# Fitting a nanobody to a rhodanese-related sulfurtransferase

An aspartate stood out on our target, a rhodanese-related sulfurtransferase: it was the only acidic residue in the helical part of the binding site. Every structure and outcome we will discuss was computed rather than measured.

The target: MDGEIGHEELEAILENGTDARVVDIRSPGAYERGHIPGSENVPLQQLVDDIEQFAGAERVVTVCPHGKSSVQAARLIASYEEFSGRAESFGPGLSAWDGPIESGRGEAETAGEGAGAPADEGPDAPF

The starting nanobody: QVQLVESGGGLVQAGGSLRLSCAASGSISDDDINGWYRQAPGKQRELVATIHFEDRTRYADSVKGRFTISRDNAKNTVYLQMNSLKPEDTAVYYCRHIAFIGPDVYDYWGQGTQVTVSS

This is the structural model for those sequences.
């Protein structure tokens, strides 16, 4: 992979990056409860099975709760033979993210805001 | 090159249990991604269970509560405990190992082991 990035660089990508994909590797339930606006949900096991979706992508930033599993995801994307872009991991993780949060499947929710790490991060739920 | 050998498959009556093992010829590390997949006749191969960093696990909805993936990195072995087996669990089961070695990533598959669940 092409390394880890911090808050400032991720914020810049979200504001200015036109070809960058921010990929949330958590479970769909965790994603729906709160995620970085503009990010897409590709759970790690789904990312493993559907790696060809990243063919031709110029930049991918993976995110997870603590910046650990997203490293494996970024390394996997970088190893894919049809990927020639930059694959990076958000090192601080969503648990330390101080930027905007959106709920739902990437659409605005009508009720409640404020989402954080999902309560179902148990041993069999992290994806 | 790493080789993966599955064992523990066979014929079992519905409601029974089996434990699959996947022995790796190389080291398994905590950073690696291990999984079990299955393919029934006429169907696409599907994910059954995965285990990765800090032994975090995920299961297909169809097996949650009945199957448990685990690994013993000291023995280079990944397991799938299958309880309350149903005829629809009949398939060839494949283990998968994604190894992170230095800057490189390797994706290995086993040859498969047949699991047959009779009614």
């Amino acid at each position: 992979m092409d390394g880890e990035i911090g808050h400032e660089e991720l914020e810049a990508i979200l504001e200015n990056g036109t070809d960058a994909r921010v990929v949330d590797i958590r479970s769909p339930g965790a994603y729906e409860r709160g995620h970085i606006p503009g990010s897409e949900n590709v759970p790690l096991q789904q990312l493993v099975d559907d790696i060809e979706q990243f063919a031709g992508a110029e930049r991918v930033v993976t995110v997870c709760p603590h910046g650990k599993s997203s490293v494996q995801a970024a390394r996997l994307i970088a190893s894919y033979e049809e990927f020639s872009g930059r694959a990076e991991s958000f090192g601080p993780g969503l648990s330390a993210w101080d930027g905007p949060i959106e709920s739902g499947r990437g659409e605005a929710e009508t009720a409640g805001e404020g989402a954080g790490a999902p309560a179902d991060e148990g041993p069999d739920a992290p994806f | 090159q790493v080789q993966l050998v599955e064992s523990g498959g066979g014929l079992v009556q519905a409601g029974g249990s089996l434990r699959l093992s996947c022995a790796a010829s190389g080291s398994i590390s905590d950073d690696d991604i291990n999984g079990w997949y299955r393919q029934a006749p006429g169907k696409q191969r599907e994910l059954v269970a995965t285990i990765h960093f800090e032994d975090r696990t995920r299961y297909a909805d169809s097996v949650k509560g009945r199957f448990t993936i685990s690994r013993d990195n000291a023995k280079n072995t990944v397991y799938l405990q299958m309880n309350s087996l149903k005829p629809e669990d009949t398939a060839v089961y494949y283990c998968r190992h994604i190894a992170f070695i230095g800057p490189d990533v390797y994706d290995y598959w086993g040859q498969g082991t047949q699991v047959t669940v009779s009614s």

Numbering runs sequentially along each chain, following no antibody convention. Initially, the binder's Arg96 formed a salt bridge with that aspartate, Asp49, and its framework Tyr37 added a hydrogen bond. CDR2 lay near the target's Leu44 and Lys68, while CDR3 reached from Val48 to Arg75. Each step modified the best design so far, which we will call the parent.

## Step 1: Position 53

With Phe53→Pro, the nanobody was predicted to bind much more weakly. The phenylalanine had rested against the target's Lys68, and the variant could not be placed reliably. Losing that packing may have mattered in this parent.

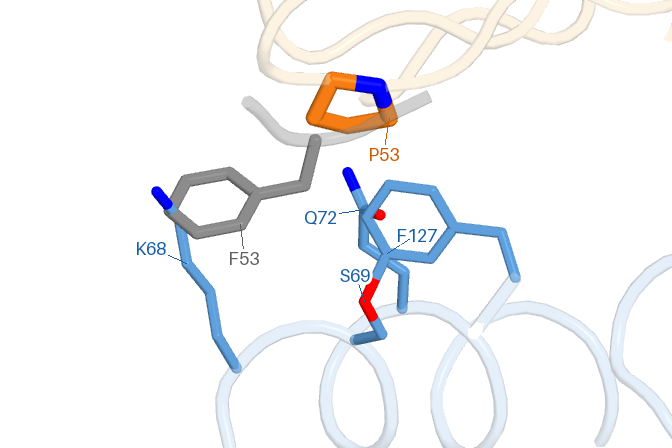
Phe53→Pro, with the old side chain gray, the new one orange, and target residues Lys68, Ser69, Gln72 and Phe127 blue. Here and below, any dashes link polar atoms that lie close in one sampled model; only those that persist from model to model count as bonds in the text.

## Step 2: Position 100

Phe100→Gly sharply weakened predicted binding. This CDR3 ring had lain against the target's Gln72 and Arg75, whose flat side-chain ends make good partners for aromatics. Glycine offered no such surface, and no convincing complex emerged.

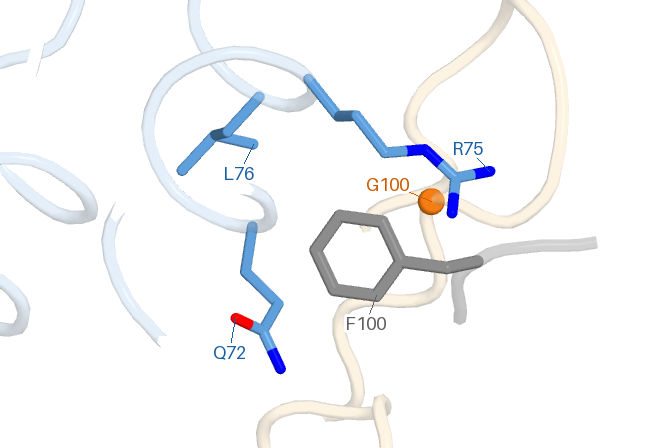
Phe100→Gly, overlaid on the parent's pose, near target Gln72, Arg75 and Leu76.

## Step 3: Positions 50 and 53

Thr50→Tyr/Phe53→Pro was predicted to bind more tightly and became the parent. Threonine had only grazed the target's Gln45, whereas tyrosine covered Leu44, Gln45 and Val48. Proline settled against target Ser69 and Gln72. Since proline alone had been harmful, we can credit tyrosine with the rescue, probably through its broader packing surface.

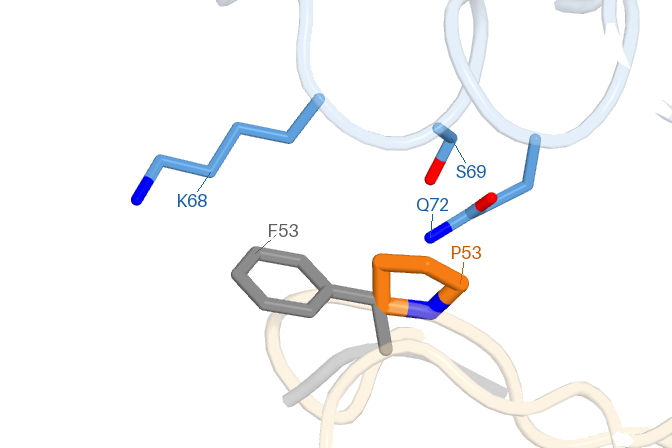
Phe53→Pro beside target Lys68, Ser69 and Gln72.

## Step 4: Positions 33 and 50

Predicted binding fell steeply with Ile33→Leu/Tyr50→Asp, and the placement became uncertain. Both original residues had touched the target's Leu44. Aspartate plausibly suited that greasy neighborhood poorly, although reshaping position 33 could also have hurt.

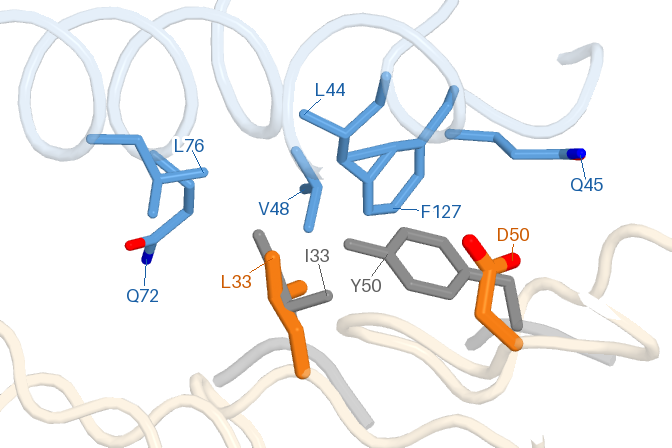
Ile33→Leu/Tyr50→Asp around target Leu44, Gln45 and Val48.

## Step 5: Positions 50, 53 and 101

Tyr50→Trp/Pro53→Gly/Ile101→Tyr was predicted to bind about as tightly as the parent, which was kept. The pose shifted: tryptophan retained tyrosine's partners and added target Phe127, while binder His52 gained a hydrogen bond to target Gln72. Neither Gly53 nor Tyr101 held a steady contact, so gains and losses may have cancelled.

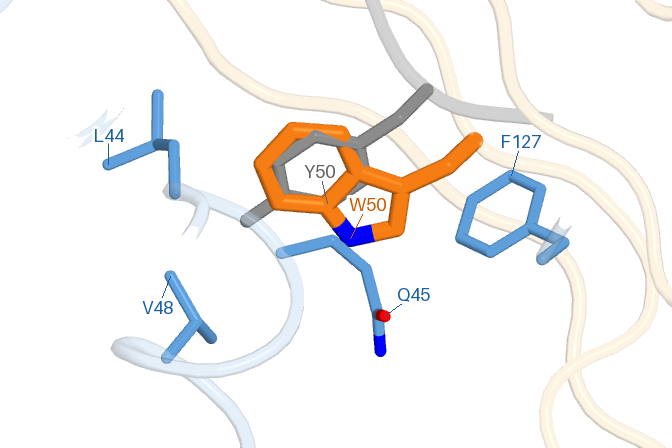
Tyr50→Trp with target Leu44, Gln45, Val48 and Phe127.

## Step 6: Positions 100 and 105

After Phe100→Ile/Val105→Leu, the binder was expected to hold far more weakly. Between them, the old residues had covered the target's Gln72, Arg75, Leu76 and Ser79. The variant had no dependable pose despite remaining hydrophobic at both positions, suggesting that shape mattered here.

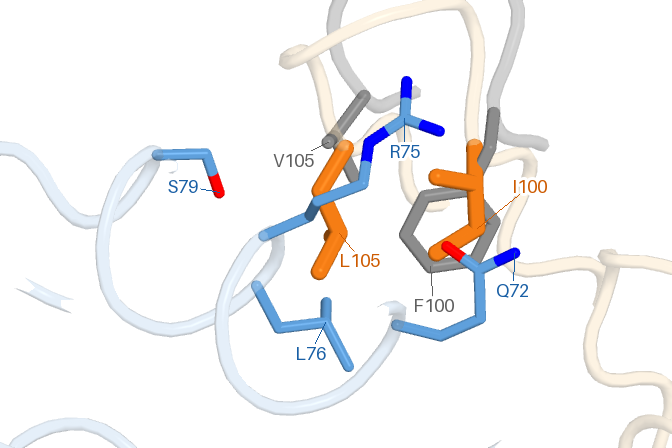
Phe100→Ile/Val105→Leu, superimposed on the parent's pose, with target Gln72, Arg75, Leu76 and Ser79.

## Step 7: Positions 33, 54 and 56

For Ile33→Ser/Glu54→Ile/Arg56→Ala, the prediction was much weaker binding, with no clear placement. Ile33 had leaned on target Leu44, Glu54 had met target His66 and Lys68, and Arg56 had made only glancing contacts. Losing either hydrophobic packing or an acid beside a lysine could explain the drop.

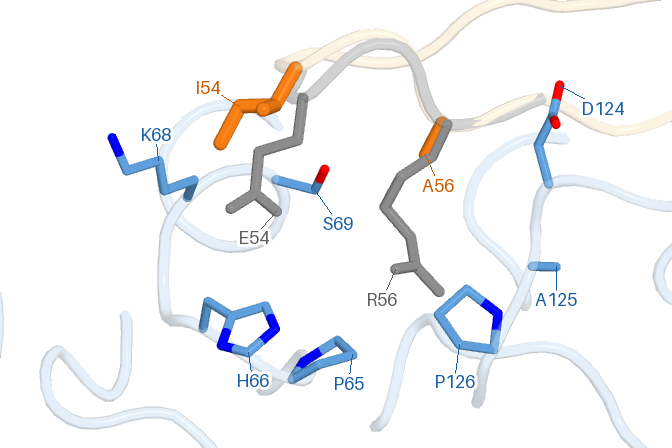
Glu54→Ile/Arg56→Ala, overlaid on the parent's pose, near target His66, Lys68 and Asp124.

## Step 8: Positions 55, 56 and 58

Asp55→Gly/Arg56→Tyr/Arg58→Ile tightened predicted binding, and all three substitutions were carried forward. Tyr56 packed against target Asp124, and binder Glu54 gained a hydrogen bond to target Ser69. Position 55 still had no steady contact.

There were costs too. Ile58 merely brushed target Gln45, where arginine had formed a salt bridge with Glu121, and binder Phe100 lost touch with target Leu76. The loop may have fitted better overall, but no single substitution can take the credit.

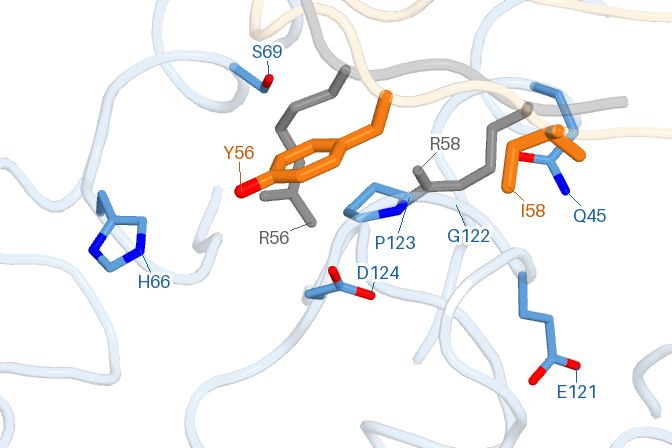
Arg56→Tyr/Arg58→Ile near target Gln45, Glu121 and Asp124.

## Step 9: Positions 58, 96 and 105

The Ile58→Phe/Arg96→Leu/Val105→Asp variant was predicted to bind far more weakly. Leucine could not replace the salt bridge to target Asp49, and aspartate put a charge where valine had packed against target Arg75 and Ser79. Without a trustworthy complex, both remained suspects, as did the bulkier residue 58.

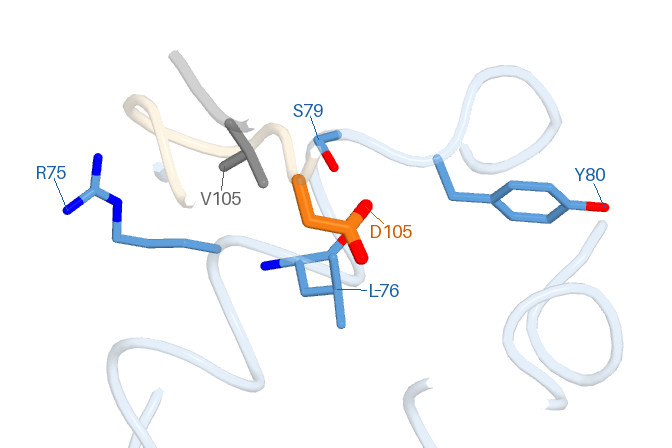
Val105→Asp, laid over the parent's pose, beside target Arg75, Leu76, Ser79 and Tyr80.

## Step 10: Positions 33 and 98

Ile33→Pro/Ile98→Phe brought a large loss in predicted binding and left the pose unresolved. The isoleucines had contacted the target's Leu44 and Val48, respectively. Proline may have distorted CDR1, or phenylalanine may have crowded the interface.

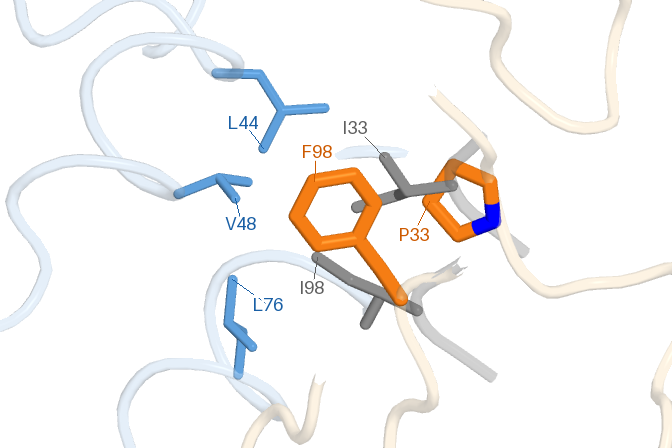
Ile33→Pro/Ile98→Phe, overlaid on the parent's pose, with target Leu44, Val48 and Leu76.

## Step 11: Position 100

Carrying Phe100→Asn, the nanobody was predicted to bind much more weakly. No reliable arrangement replaced the ring's packing against target Gln72 and Arg75. Although those partners were polar, a small amide apparently could not stand in for a broad aromatic face.

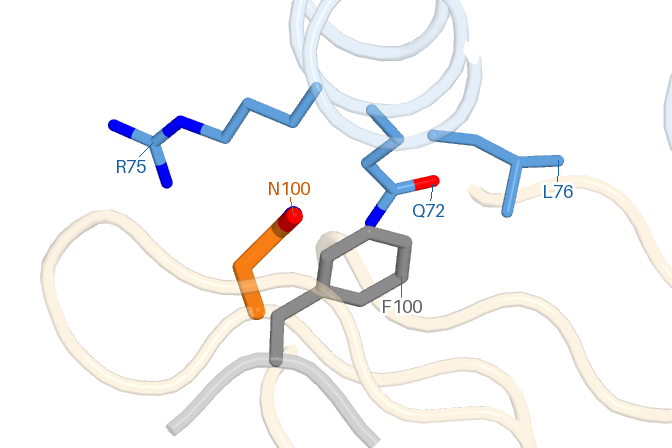
Phe100→Asn beside target Gln72, Arg75 and Leu76.

## Step 12: Positions 100 and 101

Phe100→Leu/Ile101→Thr greatly weakened modelled binding. Leucine still touched target Gln72 and made a backbone hydrogen bond to Arg75, but no longer packed against that arginine. Threonine lost isoleucine's faint contact there, and binder Pro53 and Glu54 each lost a contact with target Ser69. The missing ring was again a likely contributor.

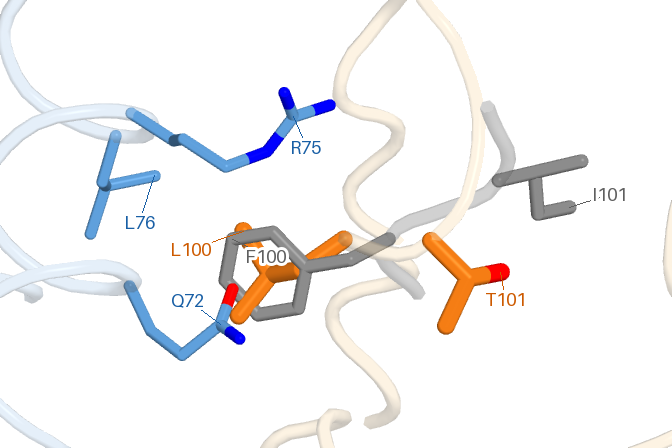
Phe100→Leu/Ile101→Thr near target Gln72, Arg75 and Leu76.

## Step 13: Positions 50 and 100

With Tyr50→Val/Phe100→Pro, far weaker binding was predicted, in a different pose. Valine did not keep tyrosine's hold on target Gln45 and Val48, and residue 100 left target Gln72 and Arg75 for Ser69. The two rings had probably helped orient the binder.

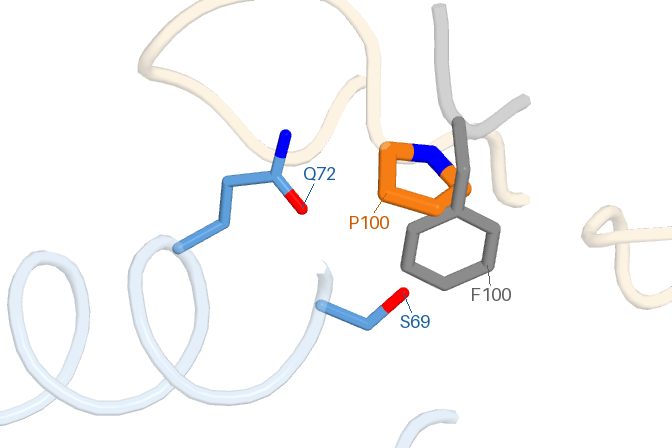
Phe100→Pro near target Ser69 and Gln72, with the parent laid onto the new pose.

## Step 14: Positions 50 and 53

Tyr50→Arg/Pro53→Glu was expected to bind much more weakly. Charged side chains replaced the tyrosine on target Gln45 and Val48 and the proline on target Ser69 and Gln72. Burying those charges may have been costly, though the model was too uncertain to show it.

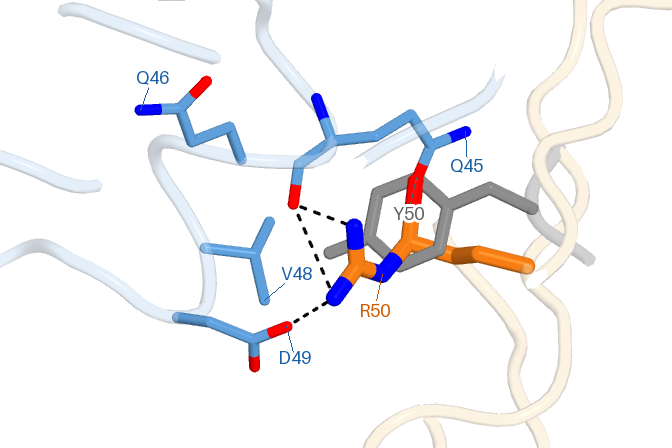
Tyr50→Arg with target Gln45, Gln46, Val48 and Asp49.

## Step 15: Position 52

With His52→Ile, the nanobody was predicted to bind far more tightly, giving us a new parent. Histidine had packed against target Leu44; isoleucine kept that contact and added Phe127. A nonpolar side chain probably suited these hydrophobic partners better.

Other contacts adjusted. Binder Glu54 moved its hydrogen bond from target Ser69 to His66, Phe100 regained target Leu76, and Pro53 released target Gln72.

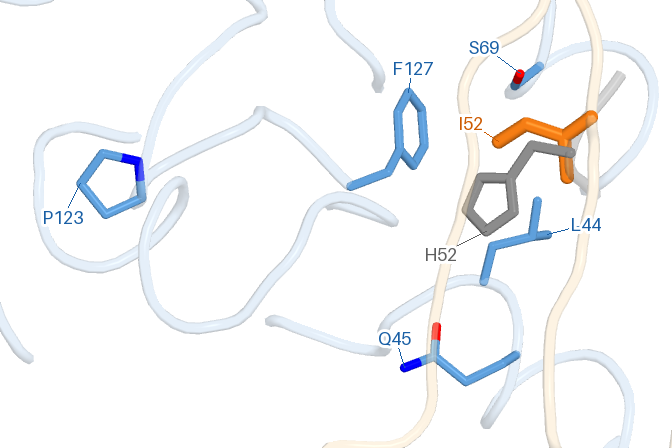
His52→Ile among target Leu44, Gln45, Ser69, Pro123 and Phe127.

## Step 16: Positions 33, 50 and 52

Predicted binding dropped heavily with Ile33→Thr/Tyr50→Arg/Ile52→Leu, and no credible pose remained. The original trio had covered the target's Leu44, Gln45, Val48 and Phe127. Added polarity and altered shape may have spoiled the fit to this largely hydrophobic patch.

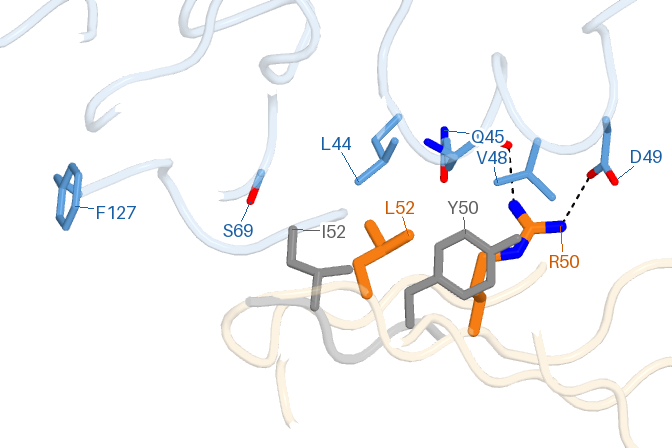
Tyr50→Arg/Ile52→Leu around target Leu44, Gln45, Val48 and Phe127.

## What the predictions favored

The best design came from step 15 and was predicted to bind far more tightly than the start, with a confidently modelled interface. It carried Thr50→Tyr/His52→Ile/Phe53→Pro/Asp55→Gly/Arg56→Tyr/Arg58→Ile, all in CDR2.

Its sequence: QVQLVESGGGLVQAGGSLRLSCAASGSISDDDINGWYRQAPGKQRELVAYIIPEGYTIYADSVKGRFTISRDNAKNTVYLQMNSLKPEDTAVYYCRHIAFIGPDVYDYWGQGTQVTVSS

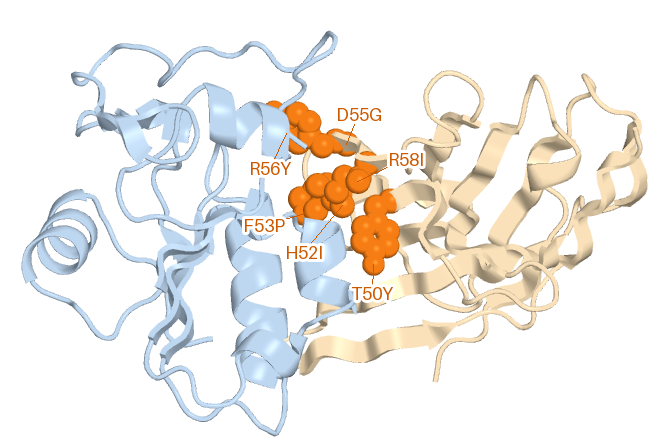
The final complex, with the target pale blue, the binder pale orange and side chains that differ from the start as orange spheres.

So what did this target want? The predictions favored hydrophobic cover around its Leu44, Val48 and Phe127, supplied by an aromatic at binder position 50 and isoleucines at 33, 52 and 98. Binder Tyr56 and Ile58 also reached Phe127 in the final model.

They also favored keeping binder Phe100 and Val105 against target Arg75, Glu54 beside target His66 and Lys68, and Arg96 paired with target Asp49. The evidence was clearest for positions 50, 52 and 100; these other preferences rested on combined substitutions. The changes to avoid were removing the ring at 100, putting small or charged residues at 50, and trading nonpolar packing for polar side chains.